Scientist: This site mixes greasy patches with charged and amide side chains, so a binder must cover the former without leaving the latter short of hydrogen bonds. The target is a transcriptional repressor from an Armatimonadota bacterium, and the binder is a nanobody, numbered sequentially along its chain.

Target: MRNTRQRQVVLDIVRNTSTHPTADWVYEQARQVIPNISLGTVYRLLNRLHEEGLVAQLEVGSRKARFDGNPGDHQHIVCEKCGRIADVPDVIDALATQRIEQTTGFRVSTHRVEWFGVCPECQAQSNRK

Starting nanobody: QVQLVESGGGLVQPRGSLRLSCAASGFISRMALVSWYRQAPGKEREMVSTILISLDLKNYSDSVKGRFTISRDNAKNTVYLHMNSLKPEDTAVYYCNALVRGSNPWGQGTQVTVSS

This is the structural model for those sequences.
């Protein structure tokens, strides 16, 4: 009962942000309605939701894990200046996969692609200065 | 672009009542987590009440528990703070803050003054 409520609160918060939050940020939101929730509980719930496929866990370029309430099959881009993460559709197609199999002889099971660049806000700051 | 507008503040006598409103304007996405904060002169801003709309889960600070009630009207995309048994120490500027998909806006604030 209590675990179900805490779980749903955490899931709802992650689903309603586009910022790919850390567990710390999710905790700060959750404690507003569950004052006694601990950061450890939030972290455990996020990991459980990830294991269940309801939340993606991102380990791109960061010491702290980031979480994505849209766990669909997509990729991410990281701003090299400010660390902002944005969603990217998976642009690796079947032809690219076939070429890797042909070149290496491996049977490919999955791929992971990380993109790096400069976000529009950081570009605008550079252009002004 | 979501903007929040507070209304309903004013001058009231002790033990009186007010209802504050927090409404989203512009493109209407459902508000998810809505909080009321207040800041009295010379004091830090403090949480008053929060609602997680999907679960109708409400929390109140100890200083307002039993006197204030948070509620919502999803058709109007509006959250209310019903303030009863008002005291002079409730005098403050009241702000709403919301988690709305894609942003975390604040309102401009509405003044509540409880005469002594």
């Amino acid at each position: 009962m209590r675990n179900t409520r805490q779980r749903q609160v955490v899931l709802d918060i992650v689903r309603n942000t586009s910022t790919h939050p850390t567990a710390d940020w999710v905790y700060e939101q959750a404690r507003q309605v569950i004052p006694n929730i601990s950061l450890g509980t939030v972290y455990r719930l996020l990991n459980r939701l990830h294991e269940e496929g309801l939340v993606a866990q991102l380990e791109v370029g960061s010491r702290k894990a980031r979480f994505d309430g849209n766990p669909g099959d997509h990729q991410h881009i990281v701003c090299e200046k400010c660390g902002r993460i944005a969603d990217v559709p998976d642009v690796i197609d079947a032809l690219a996969t076939q070429r890797i199999e042909q070149t290496t002889g491996f049977r490919v099971s999955t791929h992971r692609v990380e993109w790096f660049g400069v976000c529009p806000e950081c570009q605008a700051q550079s252009n002004r200065k | 672009q979501v903007q929040l507008v507070e209304s309903g503040g004013g001058l009231v006598q002790p033990r009186g009542s007010l209802r504050l409103s927090c409404a989203a304007s512009g493109f209407i996405s459902r508000m998810a987590l809505v909080s009321w904060y207040r800041q009295a002169p010379g004091k830090e801003r403090e949480m008053v009440s929060t609602i997680l709309i999907s679960l109708d889960l409400k929390n109140y600070s100890d200083s307002v528990k039993g006197r204030f009630t948070i509620s919502r009207d999803n058709a109007k995309n509006t959250v209310y703070l019903h303030m009863n048994s008002l005291k002079p120490e409730d005098t403050a500027v009241y702000y709403c803050n919301a988690l709305v998909r894609g942003s975390n806006p604040w309102g401009q604030g509405t003044q509540v003054t409880v005469s002594s």

Colleague: The site is mostly helical, with the target's V9, I13, W25 and V33 among polar neighbours such as D12, Q29 and Q32. Every structure and binding outcome here is predicted, and nothing is measured.

Scientist: Take M31F with L33M, in CDR1. The binder's M31 has no steady contact, while L33 rests on the target's Q29. What happens?

Colleague: The pair is predicted to be neutral, so the start remains the running best. F31 also finds no steady partner, and M33 lies against the target's I13 and Q32. Flexible methionine plausibly fills in for leucine.

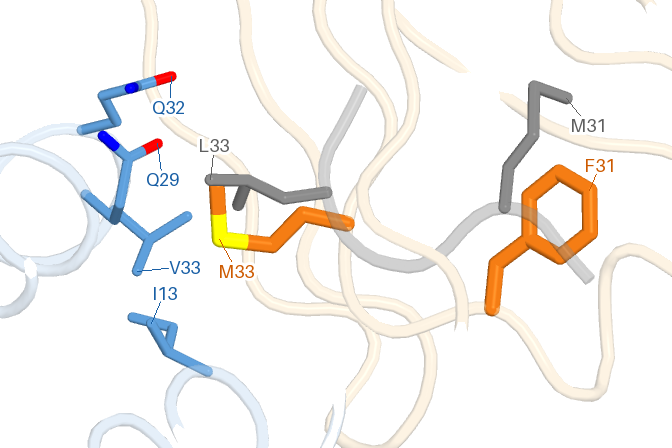
L33M and M31F near the target's I13, Q29, Q32 and V33, with old side chains gray, new ones orange and target residues blue. Throughout, dashed lines are the polar contacts of just the one model drawn; some don't hold up in repeat predictions, and the text doesn't count them.

Scientist: What about L52F with N59F, in CDR2? L52 touches the target's V9. N59 hydrogen-bonds to the backbone of the target's Q32 and sits against Q32, V33 and P35.

Colleague: Computed binding goes down sharply, with no reliable placement on the target. Phenylalanine cannot make N59's side-chain hydrogen bond, and either ring might crowd the interface.

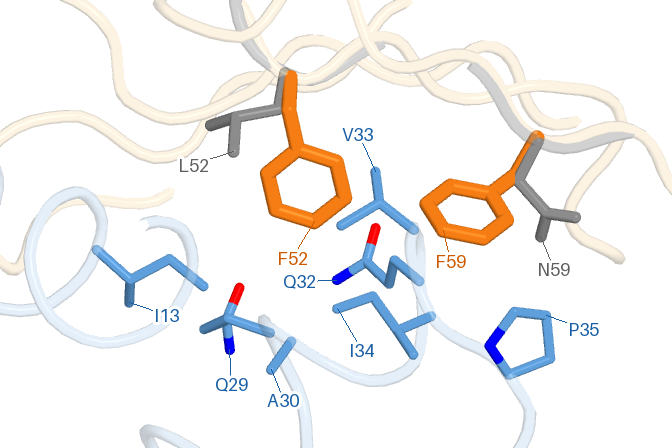
N59F and L52F, overlaid on the earlier pose, with the target's I13, Q29, Q32, V33 and P35.

Scientist: And I51M with L55F, also in CDR2? I51 only grazes the target's V33, and L55 leans on its Q8.

Colleague: That mutant ranks far worse, and its binding position is uncertain. The ring may be too bulky beside the helix, or methionine may support the loop differently.

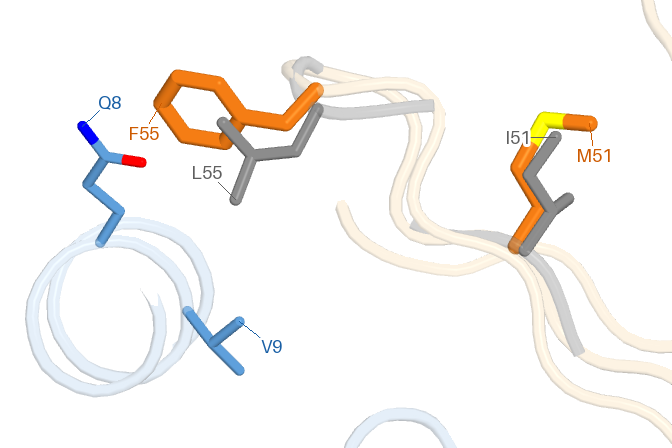
L55F and I51M with the target's Q8 and V9.

Scientist: Suppose L55M comes with L57F. L55 meets the target's Q8, and L57, further along CDR2, meets its R5 and V33.

Colleague: A large predicted loss follows, without a trustworthy pose. Both side chains stay hydrophobic, which suggests that shape matters here as well as greasiness.

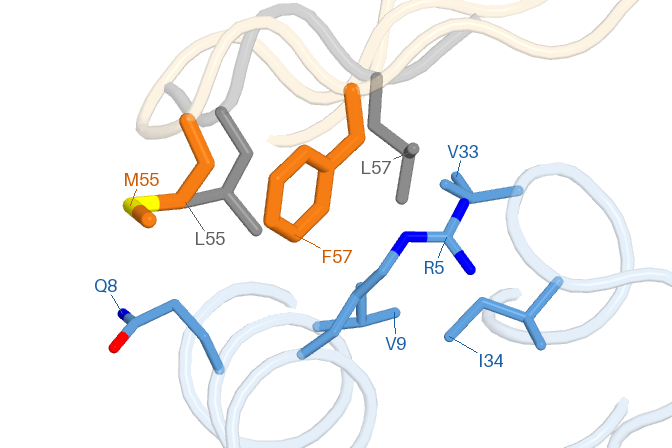
L57F and L55M with the target's R5, Q8, V9, V33 and I34.

Scientist: How does L33P with L55M fare? Those leucines contact the target's Q29 and Q8, respectively.

Colleague: It badly underperforms in silico and has no dependable pose. Proline removes a backbone NH and could distort CDR1, though L55M, shared with the previous mutant, may contribute.

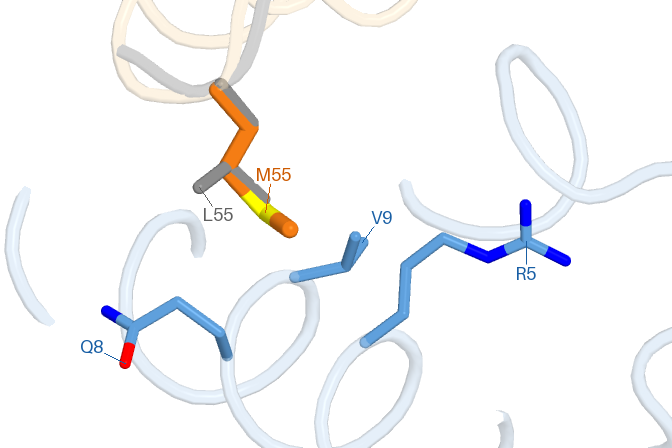
L55M, overlaid on the earlier pose, with the target's R5, Q8 and V9.

Scientist: Consider N59T with L99P. N59 has that backbone bond to the target's Q32, and L99, in CDR3, lies against the target's N16 and W25.

Colleague: This is predicted to be strongly deleterious, and the complex is unresolved. Threonine may be too short for the bond, while proline could bend CDR3 and uncover the tryptophan.

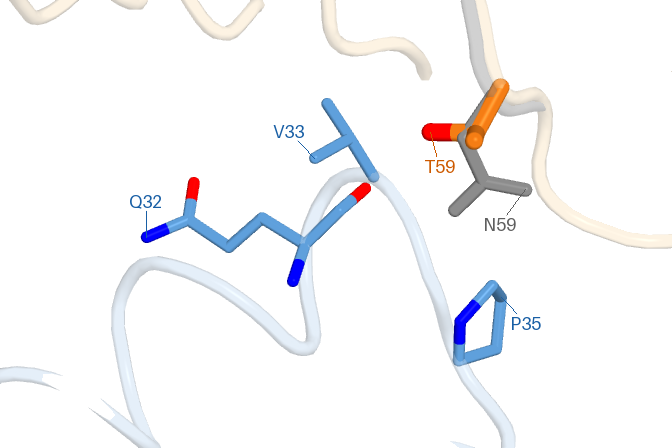
N59T, overlaid on the earlier pose, with the target's Q32, V33 and P35.

Scientist: What of L52F with L99I? L52 covers the target's V9, and L99 its N16 and W25.

Colleague: Computed binding falls steeply, and no convincing pose emerges. L52F is a recurring suspect, but isoleucine branches closer to the backbone than leucine and might fit poorly against W25.

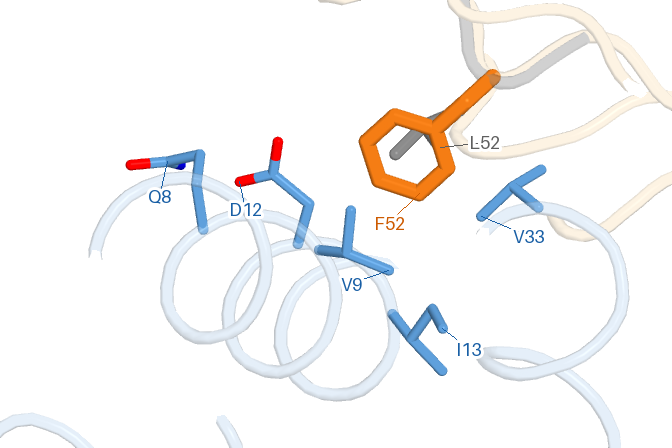
L52F with the target's Q8, V9, D12, I13 and V33.

Scientist: Then L55I with G102S? L55 sits on the target's Q8, and G102, in CDR3, just brushes its S18.

Colleague: That is a predicted gain, and the mutant becomes the running best. I55 touches the target's R5 as well as Q8, and the binder's L57 picks up the target's I34. S102 has no steady contact. Compact isoleucine may seat CDR2 more snugly, although serine could help by restraining CDR3.

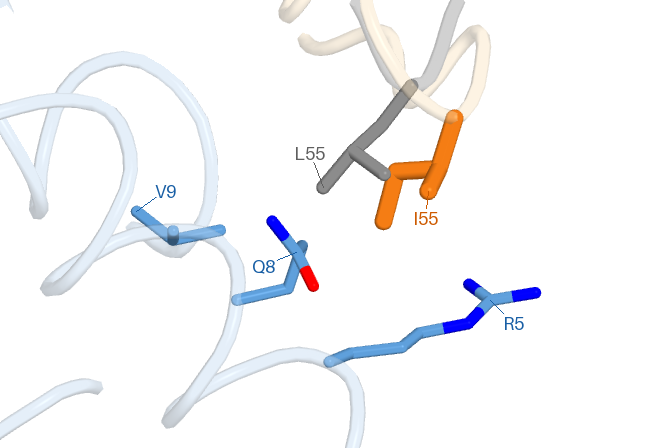
L55I with the target's R5, Q8 and V9.

Scientist: On that background, what do V100H and S103G do in CDR3? V100 scarcely reaches the target's N16, and S103 has no regular partner.

Colleague: The mutant ranks better, so both changes carry forward. H100 still only skims N16, and G103 makes no steady contact, so the contacts do not explain the result.

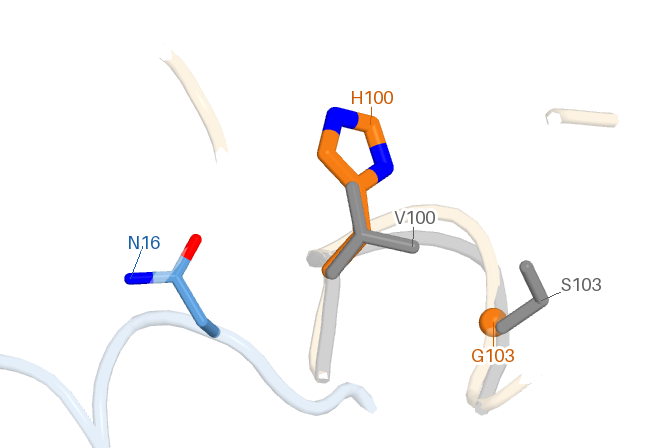
V100H and S103G with the target's N16.

Scientist: Take T50N with L99V. In the running best, T50 of CDR2 lies against the target's Q32 and V33, and L99 against its I13 and W25.

Colleague: The predicted loss is large, and the pose is unreliable. Asparagine lacks threonine's methyl group, and valine is shorter than leucine, so either could leave nonpolar target surface poorly covered.

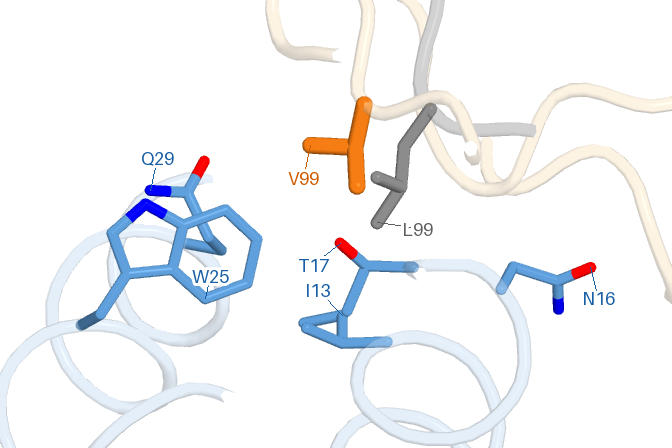
L99V with the target's I13, N16, T17, W25 and Q29.

Scientist: How about L33H with S54I? L33 now touches the target's I13, Q29 and V33, and S54, in CDR2, hydrogen-bonds to its D12.

Colleague: It ranks far worse, with no clear placement. Histidine brings a polar ring to a largely greasy patch, while isoleucine removes the hydroxyl serving the aspartate. Either mismatch could be responsible.

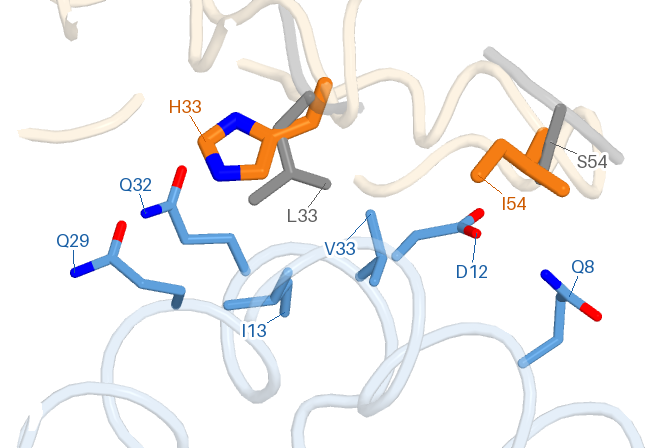
L33H and S54I, overlaid on the earlier pose, with the target's Q8, D12, I13, Q29, Q32 and V33.

Scientist: And L33M with N59D? L33 has those same partners, and N59 bonds to the target's Q32 backbone while touching V33 and P35.

Colleague: Computed binding goes down a long way. M33 keeps leucine's contacts, and D59 still touches V33 and P35, but the backbone bond disappears, as does a contact between the binder's L52 and the target's D12. Aspartate cannot donate a hydrogen bond as asparagine can. Since L33M appeared in a neutral mutant, N59D is the likelier cause, though it is not isolated.

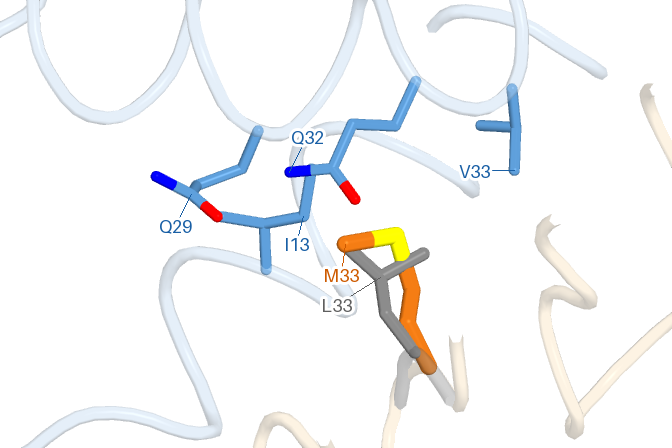
L33M with the target's I13, Q29, Q32 and V33.

Scientist: What happens with H100S and N104Q, in CDR3? H100 lightly touches the target's N16, and N104 has no steady contact.

Colleague: This mutant outperforms the running best in silico and replaces it. S100 remains marginal to N16, while Q104 hydrogen-bonds to the target's Q29. Glutamine's extra methylene plausibly brings its amide within reach, although S100 may share the credit.

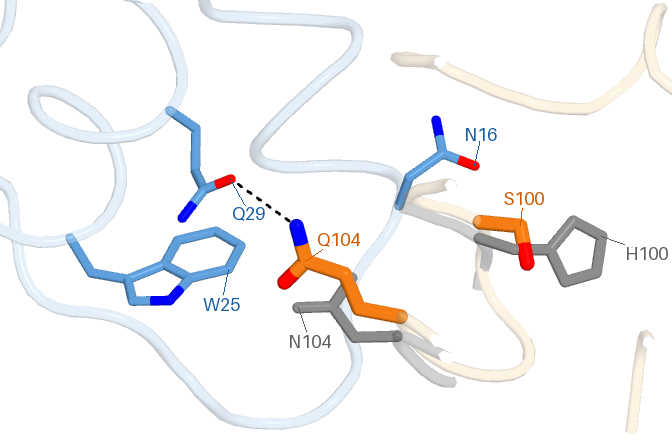
N104Q and H100S with the target's N16, W25 and Q29.

Scientist: Consider I51L with L57F. I51 grazes the target's V33, and L57 nestles against its R5, V33 and I34.

Colleague: The pair is predicted to be deleterious. L51 has no steady contact, and F57 keeps R5 and V33 but loses I34. The binder's S35 loses its hydrogen bond to the target's Q32, and T50 trades its V33 contact for a bond to the Q32 backbone. The ring may shift CDR2, but so might the change at 51.

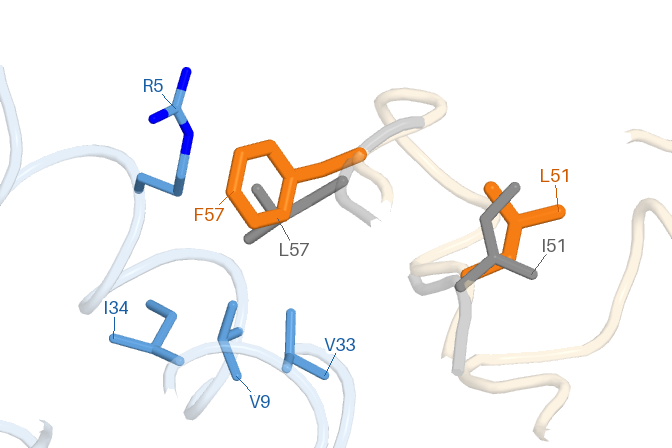
L57F and I51L with the target's R5, V9, V33 and I34.

Scientist: What about L52D with R101N? L52 rests on the target's V9 and D12. R101, in CDR3, lies along the target's N16 and hydrogen-bonds to its N70.

Colleague: There is a large predicted loss, and no credible pose. Aspartate would put negative charge beside D12 and greasy V9, and asparagine is probably too short to reach N70.

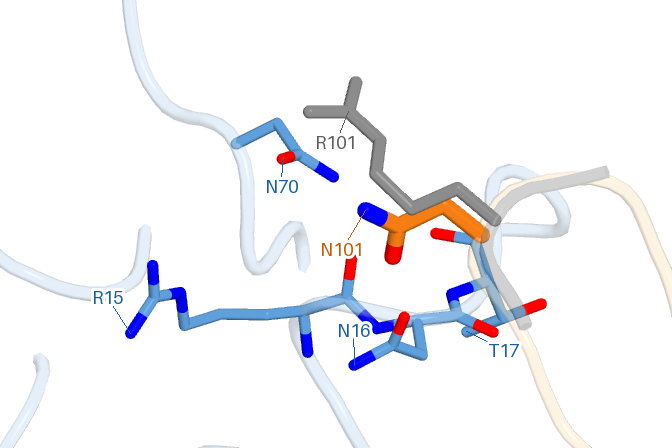
R101N, overlaid on the earlier pose, with the target's R15, N16, T17 and N70.

Scientist: And A32G with L52F? A32, in CDR1, touches the target's D12 and N16, and L52 its V9 and D12.

Colleague: The mutant ranks far worse. G32 makes a backbone hydrogen bond to N16, and F52 adds the target's I13 and V33, which the binder's L33 loses. R101 gives up N70 for bonds to the target's R15, T17 and S18. The ring seems to displace L33, and glycine may loosen CDR1, so new contacts need not mean a better fit.

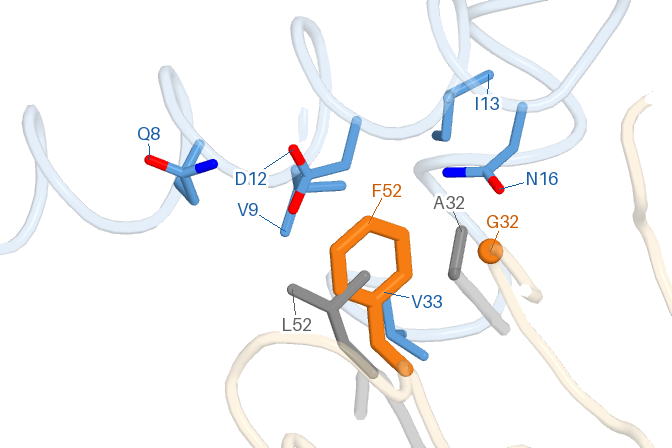
L52F and A32G with the target's Q8, V9, D12, I13, N16 and V33.

Scientist: Which design comes out best overall?

Colleague: The one carrying L55I, V100S, G102S, S103G and N104Q. It ranks far better than the start, with moderate confidence in its predicted interface.

Final nanobody: QVQLVESGGGLVQPRGSLRLSCAASGFISRMALVSWYRQAPGKEREMVSTILISIDLKNYSDSVKGRFTISRDNAKNTVYLHMNSLKPEDTAVYYCNALSRSGQPWGQGTQVTVSS

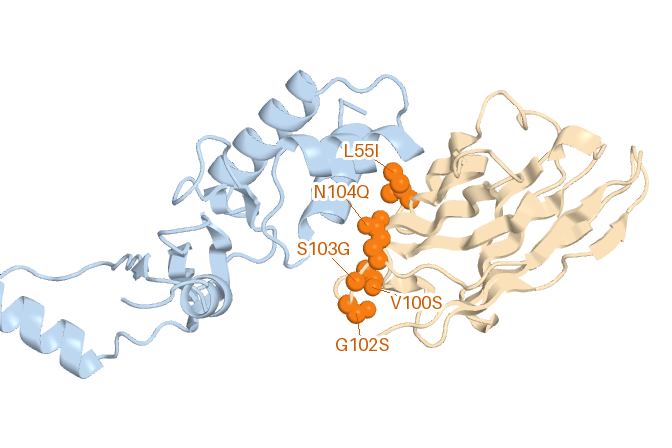
The whole final complex, with the target pale blue, the binder pale orange and side chains that differ from the start as orange spheres.

Scientist: So what does this target want from a binder?

Colleague: The predictions favor aliphatic side chains of the right shape over its nonpolar surface. The binder's L33, L52, L57 and L99 cover the target's V9, I13, W25, V33 and I34, while I55 rests on Q8 and small A32 fits against D12 and N16.

Around them, the predictions favor well-placed hydrogen bonds. The binder's S54 serves the target's D12, and S35, T50 and framework Y37 all bond to Q32. N59 supplies an amide to the Q32 backbone, and the long R101 and Q104 reach N70 and Q29. Positions 100, 102 and 103 contact little and accept change.

Because changes come in pairs, individual blame is tentative. Still, the predictions argue against phenylalanine at 52, 55 or 57, methionine at 55, proline or histidine at 33, acids at 52 or 59, and giving up L99 or the hydrogen-bonding side chains at 54, 59 and 101.